# Fitting a nanobody to 2-succinylbenzoate-CoA ligase

The surface this nanobody covers on 2-succinylbenzoate-CoA ligase, from Gammaproteobacteria, spans the face of a helix, neighbouring strands and several loops. It mixes charged side chains with nonpolar patches.

Target sequence: MTKAGTLRAIAVRCHNGKLTIVGRLDNLFFSGGEGIQPEEVERVIAAHPAVLQVFIVPVADKEFGHRPVAVMEYDHESVDLSEWVKDKLASFQQPVRWLTLPPELKNGGIKISRQALKEWVQRQQ

Starting nanobody: QLQLVESGGGLVQAGGSMRLSCAASRNVADFFLGWHRQAPGKQRELVAKILETITAYADSVKGRFTISRDNTKNTVYLQMNSLKVEDTAVYYCAAYDFVDSTWYWGQGTQVTVSS

The predicted pose of the binder on its target:
Amino acid sequence: MTKAGTLRAIAVRCHNGKLTIVGRLDNLFFSGGEGIQPEEVERVIAAHPAVLQVFIVPVADKEFGHRPVAVMEYDHESVDLSEWVKDKLASFQQPVRWLTLPPELKNGGIKISRQALKEWVQRQQ
Amino acid sequence: QLQLVESGGGLVQAGGSMRLSCAASRNVADFFLGWHRQAPGKQRELVAKILETITAYADSVKGRFTISRDNTKNTVYLQMNSLKVEDTAVYYCAAYDFVDSTWYWGQGTQVTVSS
């Protein structure tokens, strides 16, 4: 049974008369008054050849409320993506930290809990 | 829900070619798509991935395999050339939905490369 809240939690963008599902509304967070949809940032970063998977996680920040942190799974070895994203993401979307996804959270490639990721990232601060 | 169905596998001699297809049950244009493989006794490994027009390959298959997609048919392909016995594996189509943070997997298709 699909919960009614699940349908209302979908974020969309309208562009040139076309609606696109961009992510889940309950994943949306704000950084300095700018909305960040994690899934949109993840799509940009995941396009890099070295990236298998990426999650954007909000981290508390005194000045901006929250700032984005990237949790990365690389194909072979980690790669510094901070320069690569500069012309692909708005400055408020650019991750302030790049962490490696810990083995205990990989969950065999099925589904990774964003809540577990948020809790794990908080422990890394 | 998303269903993925692989086809095109089978037996092929070393040095030969084969094309795998993966049909998706709905639109996957915004999905992260890929092919993975699992040889007997080994862990599943990435072979190739595609997001929009950007592609990437495992080092072991670079220059021999090509991933492509046809969004009008909701289908992703793997063209495999210069096949080696080491390419013998079950090949799985995979799709990642960024909205659900969920990987969807096909049932797999066997590719066997004989010497």
């Amino acid at each position: 049974m699909t919960k009614a809240g699940t349908l209302r939690a979908i974020a969309v963008r309208c562009h040139n008369g076309k609606l696109t599902i961009v992510g889940r509304l309950d994943n949306l967070f704000f950084s300095g008054g700018e909305g960040i949809q994690p899934e949109e940032v993840e799509r940009v970063i995941a396009a890099h050849p070295a990236v298998l998977q990426v999650f954007i996680v909000p981290v508390a920040d005194k000045e901006f409320g929250h700032r984005p942190v990237a949790v990365m799974e690389y194909d072979h070895e980690s790669v510094d993506l901070s320069e690569w994203v500069k012309d692909k993401l708005a400055s408020f979307q650019q991750p302030v930290r790049w962490l490696t996804l810990p083995p205990e959270l990989k969950n065999g490639g099925i589904k990774i809990s964003r809540q577990a990721l948020k809790e794990w990232v908080q422990r890394q601060q | 829900q998303l269903q993925l169905v692989e086809s095109g596998g089978g037996l092929v001699q070393a040095g030969g070619s084969m094309r795998l297809s993966c049909a998706a049950s709905r639109n996957v244009a915004d999905f992260f798509l890929g092919w993975h493989r699992q040889a007997p006794g080994k862990q599943r490994e990435l072979v190739a991935k595609i997001l929009e027009t950007i592609t990437a390959y495992a080092d072991s298959v670079k220059g021999r395999f090509t991933i492509s997609r046809d969004n009008t048919k909701n289908t992703v392909y793997l063209q495999m050339n210069s096949l080696k016995v080491e390419d013998t594996a079950v090949y799985y189509c995979a799709a990642y939905d960024f909205v659900d943070s969920t990987w969807y997997w096909g049932q797999g298709t066997q590719v066997t490369v004989s010497s």

All structures here are computed, so read every binding outcome as a prediction rather than a measurement. Numbering runs sequentially along each chain and follows no antibody scheme.

At the start, the nanobody's CDR2 lies against target Arg43, Ala47 and Pro49, while CDR3 reaches target Ile21, Gln53, Arg114 and the helix around Glu42. Mutations are always in the nanobody, and each variant is compared with the baseline, the best design so far.

## 1. V99W+W103T

Q: Does V99W+W103T help or hurt predicted binding?

A: It hurts badly. In the baseline's CDR3, Val99 rests on target Ile21 and Gly23, and Trp103 hydrogen-bonds to target Gln53. The variant cannot be placed reliably, and neither mutation can be blamed alone.

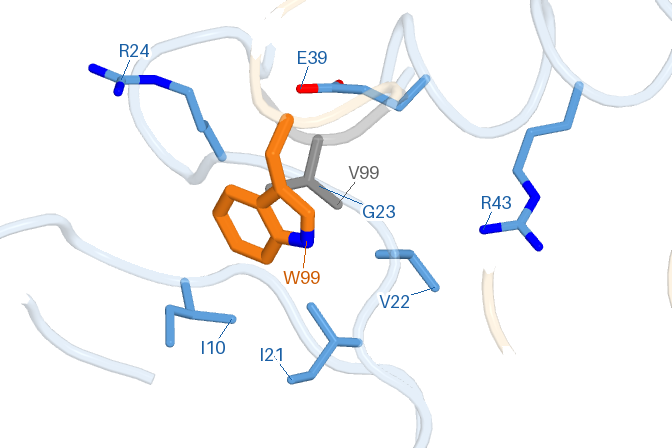
V99W near target Ile21 and Gly23, with the old side chain gray, the new one orange and target residues blue. These views use one predicted model apiece and draw its polar contacts as dashes; only those that persist from model to model count as bonds in the text.

## 2. A56N

Q: Is A56N predicted to bind more strongly or weakly than the baseline?

A: More weakly. Ala56 in CDR2 sits against target Pro49, as does asparagine. A larger, polar amide probably suits that nonpolar ring less well than a methyl group.

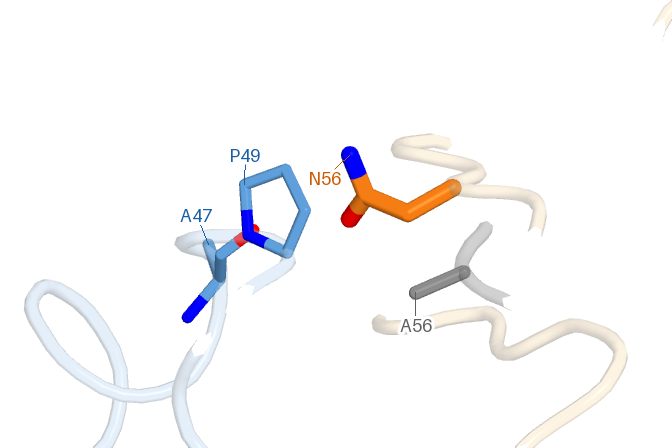
A56N beside target Ala47 and Pro49.

## 3. D100M

Q: Is D100M bad news for binding?

A: No, good news: predicted binding rises, and this becomes the baseline. Both Asp100 and Met100 only graze target Lys111, so the contacts leave the gain unexplained.

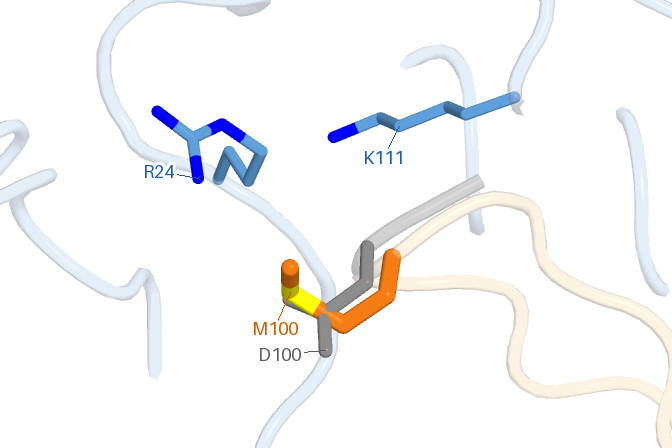
D100M near target Arg24 and Lys111.

## 4. Y57F+V99L

Q: Would Y57F+V99L outcompete the baseline for the target?

A: Yes, it is expected to, and both mutations carry forward. Val99 now touches only target Gly23, whereas Leu99 also reaches Ile21 and makes a backbone hydrogen bond to target Arg24. Nanobody position 57 goes from no steady contact to brushing target Pro49. Leucine's reach may matter, but the two effects are not separated.

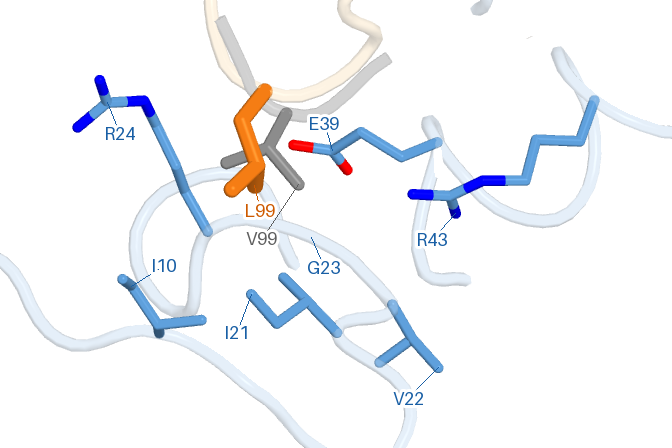
V99L beside target Ile21, Gly23 and Arg24.

## 5. L99T

Q: Does L99T help or hurt modelled binding?

A: It hurts. Thr99 still touches target Ile21 but loses Gly23 and the bond to Arg24. A short, polar side chain seems to cover this strand poorly.

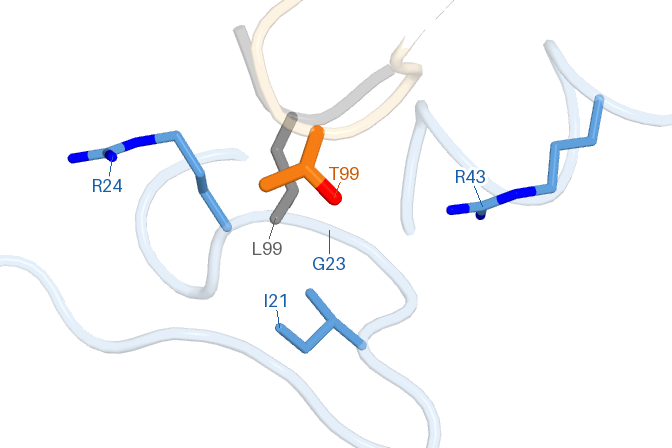
L99T with target Ile21, Gly23 and Arg24.

## 6. Y96A

Q: Is Y96A a stronger or weaker binder than the baseline?

A: Far weaker, by prediction. Tyr96 in CDR3 both leans on and hydrogen-bonds to target Gln53. Alanine has neither ring nor hydroxyl, and the variant finds no dependable binding position.

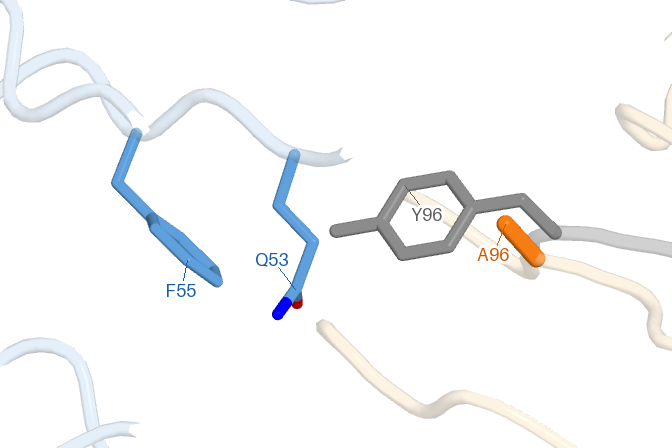
Y96A near target Gln53 and Phe55.

## 7. W103T

Q: Is W103T on its own bad news?

A: Yes, predicted binding suffers. Trp103 lies against target Leu52 in this baseline, while threonine makes no lasting contact. Nanobody Tyr96 also loses its bond to target Gln53, suggesting that the large ring supports it.

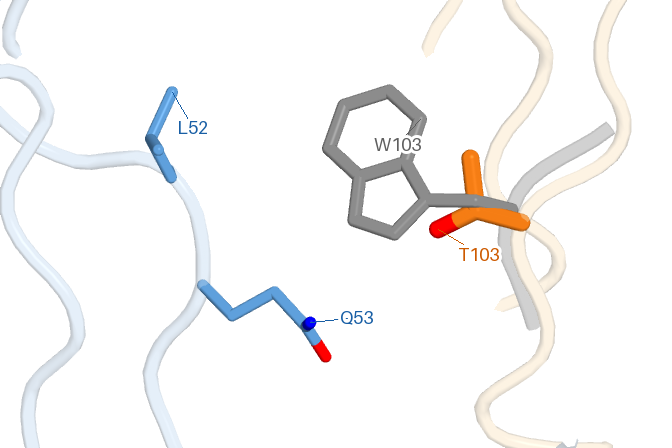
W103T beside target Leu52 and Gln53.

## 8. A56L

Q: Would A56L outcompete the baseline?

A: No, it is predicted to lose heavily. Ala56 fits against target Pro49, but with leucine no convincing complex emerges. Since polar asparagine also does worse, limited room is the likely problem.

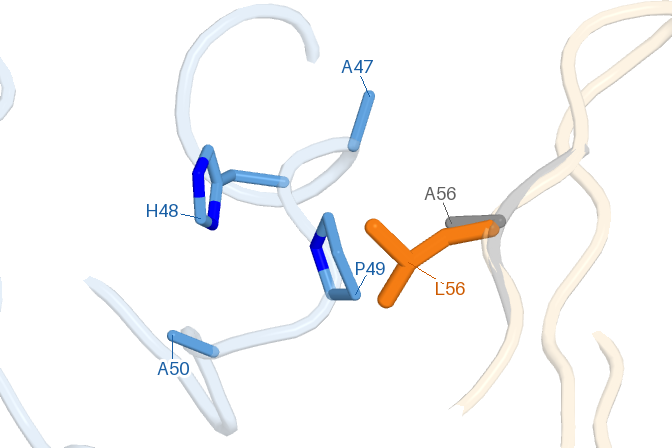
A56L laid onto the earlier design's pose, near target Ala47, His48 and Pro49.

## 9. T102V

Q: Does T102V help or hurt predicted binding?

A: Neither, so the baseline stands. Thr102 skims target Lys111. Replacing its hydroxyl with a methyl makes that contact fuller, without evident benefit.

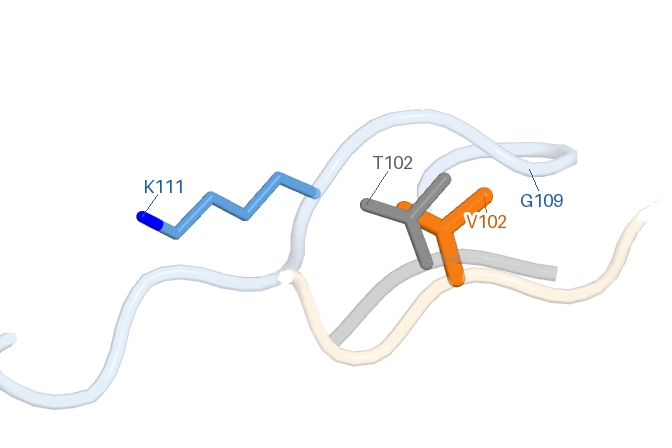
T102V near target Gly109 and Lys111.

## 10. L99P

Q: Is L99P expected to be a stronger or weaker binder?

A: Weaker. Pro99 keeps target Ile21 and Gly23 but loses the bond to Arg24, perhaps because proline constrains the backbone and lacks an amide hydrogen. Elsewhere, nanobody Leu46 loses its bond to target Asp75, and nanobody Ser101 trades contact with target Phe55 for a bond to Arg114. A new salt bridge from nanobody Glu52 to target Arg43 does not compensate.

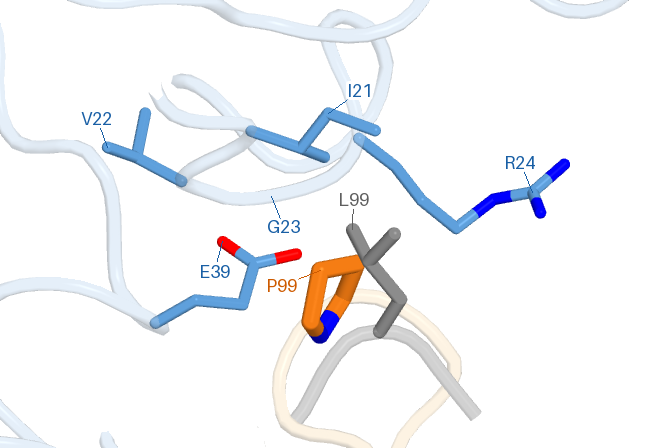
L99P beside target Ile21, Gly23 and Arg24.

## 11. S101D

Q: Is S101D bad news for binding?

A: Yes, predicted binding suffers severely. Ser101 nestles against target Phe55, while the aspartate variant has no trustworthy pose. A charge beside that aromatic ring is probably costly, even with target Lys111 and Arg114 nearby.

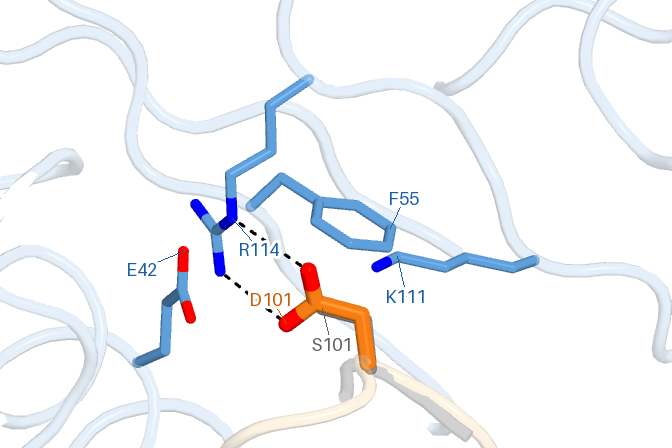
S101D among target Glu42, Phe55, Lys111 and Arg114.

## 12. F98M

Q: Would F98M outcompete the baseline?

A: No, it is expected to lose. Phe98 covers Arg43 and Ala46 on the target helix, whereas methionine touches Glu42 and Arg43. A flexible chain may cover this face less well than a flat ring.

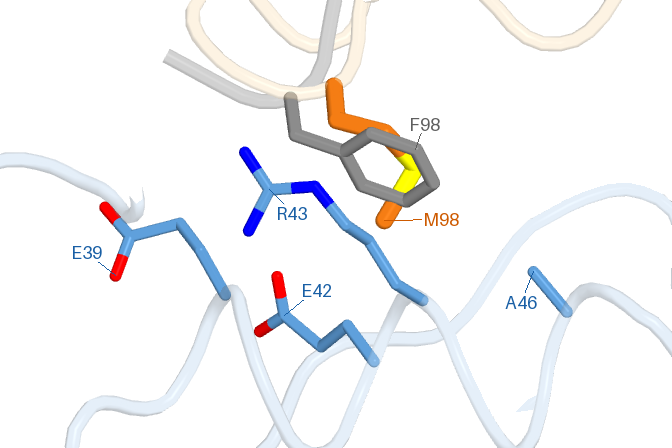
F98M against target Glu42, Arg43 and Ala46.

## 13. D30Y

Q: Does D30Y help or hurt computed binding?

A: Neither, and it is not kept. Asp30 in CDR1 hardly reaches target Ile21 and Arg43. Tyrosine rests on Ile21 and hydrogen-bonds to the backbone of target Leu19, yet these additions bring no clear gain.

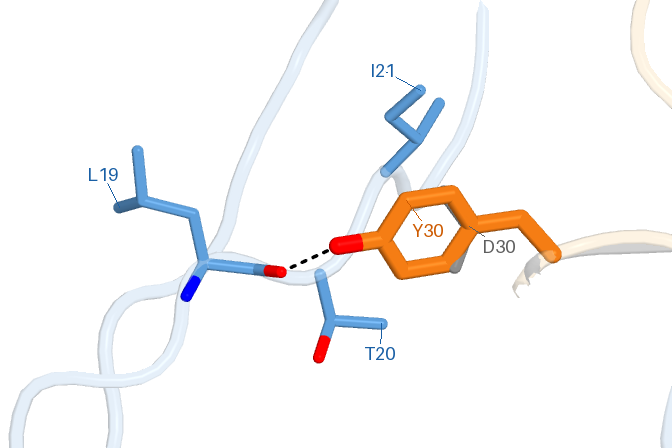
D30Y near target Leu19, Thr20 and Ile21.

## 14. Y96L

Q: Is Y96L a stronger or weaker binder than the baseline?

A: Weaker, as modelled. Leu96 stays against target Gln53 but cannot supply tyrosine's hydrogen bond. Alongside the larger loss with alanine, this suggests that both bulk and hydroxyl count.

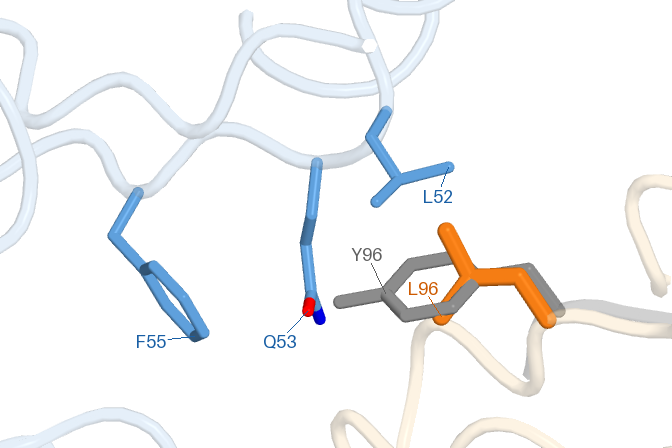
Y96L beside target Leu52, Gln53 and Phe55.

## 15. F32W+W103Y

Q: Is F32W+W103Y bad news for binding?

A: No, the prediction is neutral, and the baseline stays. Phe32 in CDR1 only brushes target Ala46, while tryptophan covers both Ala46 and Ala47. Tyr103 preserves the contact with target Leu52 and adds a bond to its backbone. The mutations could each be neutral or could cancel out.

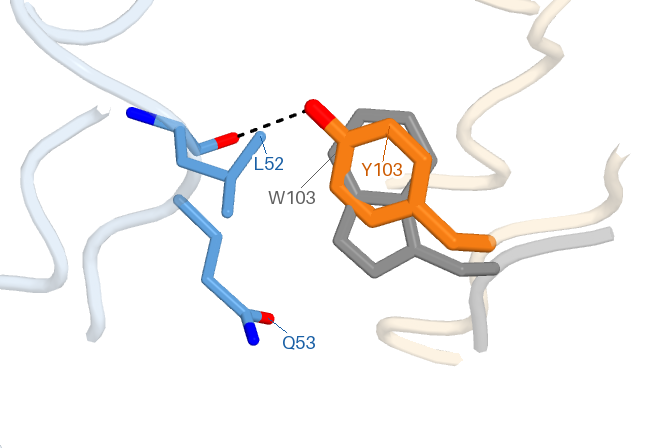
W103Y beside target Leu52 and Gln53.

## 16. M100E

Q: Would M100E outcompete the baseline?

A: Yes, it is predicted to, and it becomes the baseline. Met100 scarcely meets target Arg24 and Lys111, but glutamate forms salt bridges with both. The original aspartate has the same charge, so glutamate's extra length probably matters too.

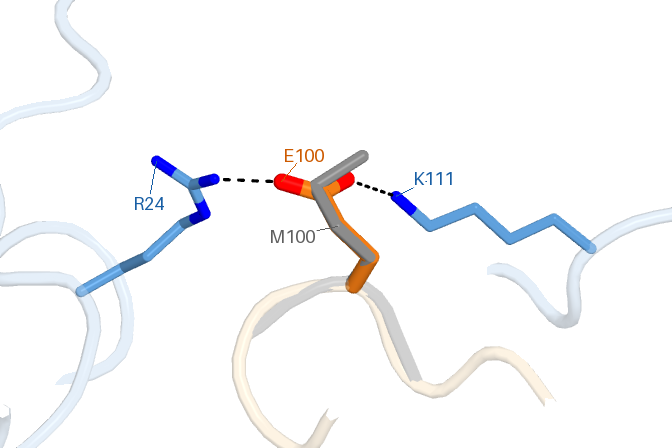
M100E with target Arg24 and Lys111.

## 17. T55P

Q: Does T55P help or hurt predicted binding?

A: Neither, so Thr55 stays. This CDR2 position makes no regular target contact before or after, and it apparently tolerates proline's rigidity.

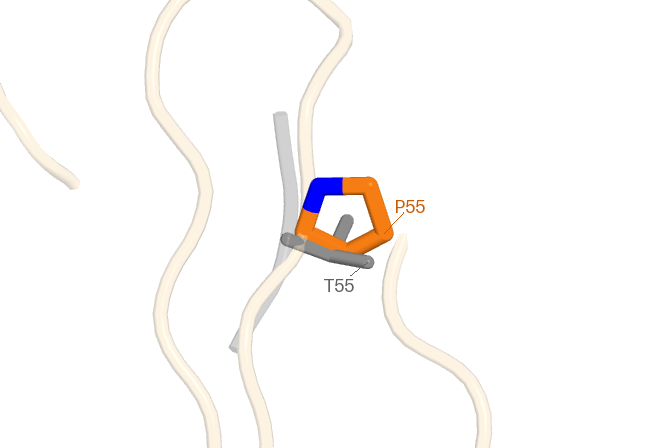
T55P, with no target residue close enough to draw.

## 18. F32L

Q: Is F32L expected to be a stronger or weaker binder?

A: Stronger, and it carries forward. Phe32 rests on target Ala46 in this baseline, as does leucine, while nanobody Ser101 gains a backbone hydrogen bond to target Gln53. The benefit may be indirect, with CDR3 settling differently.

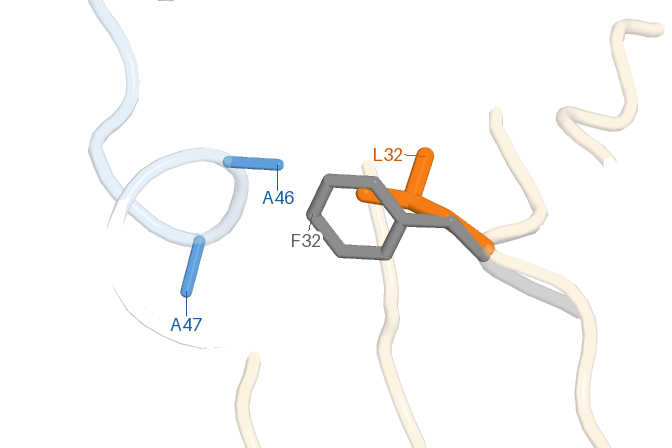
F32L beside target Ala46 and Ala47.

## 19. F98W

Q: Is F98W bad news for binding?

A: Yes, predicted binding suffers. Either ring touches target Glu42, Arg43 and Ala46, but nanobody Leu32, Leu46 and Lys49 lose their packing against target Ala46, Pro49 and Ala47, respectively. The bigger ring may prop the surfaces apart.

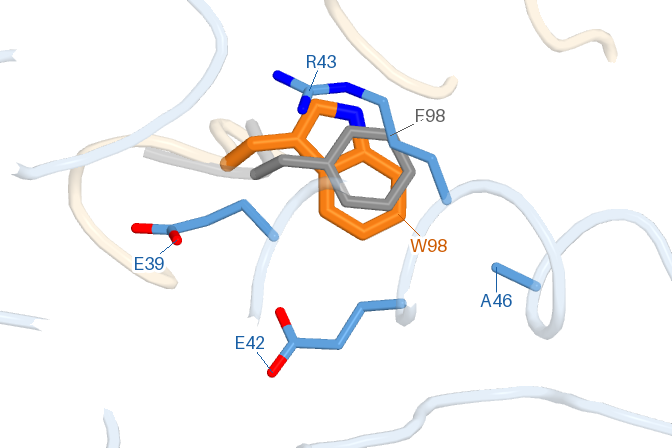
F98W against target Glu42, Arg43 and Ala46.

## What this target wants

The best design carries F32L+Y57F+V99L+D100E. It is predicted to bind far better than the start, with a confidently modelled interface.

Final nanobody: QLQLVESGGGLVQAGGSMRLSCAASRNVADFLLGWHRQAPGKQRELVAKILETITAFADSVKGRFTISRDNTKNTVYLQMNSLKVEDTAVYYCAAYDFLESTWYWGQGTQVTVSS

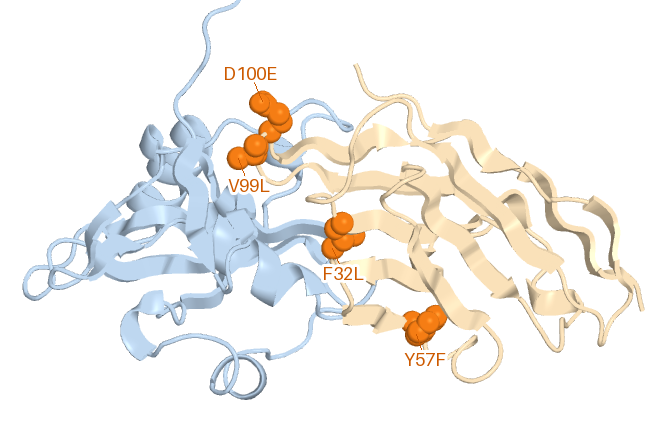
The final complex, with the target pale blue, the nanobody pale orange and side chains that differ from the start as orange spheres.

The predictions favor a closely fitted CDR3. Tyr96 offers a ring and hydroxyl to target Gln53, and Phe98 lays a medium-sized ring on the target helix. Leu99 covers target Ile21 and Gly23 while its backbone bonds to Arg24. Glu100 supplies a negative charge that reaches target Arg24 and Lys111. Small, neutral Ser101 fits against target Phe55 and bonds to Gln53 and Arg114, and aromatic Trp103 covers target Leu52.

Outside CDR3, they favor Leu32 against target Ala46 and tiny Ala56 against target Pro49. Nanobody Lys49 bonds to the target backbone at Ala46, His48 and Val51, and nanobody Leu46 and Leu51 touch target Pro49 and Arg43, respectively, though no variant tests these nanobody positions.

In the nanobody, the predictions argue against bulk at 56, loss of tyrosine at 96, methionine or tryptophan at 98, threonine or proline at 99, aspartate at 101 and threonine at 103. Extra contact alone, as at 30 and 102, brings no clear predicted gain.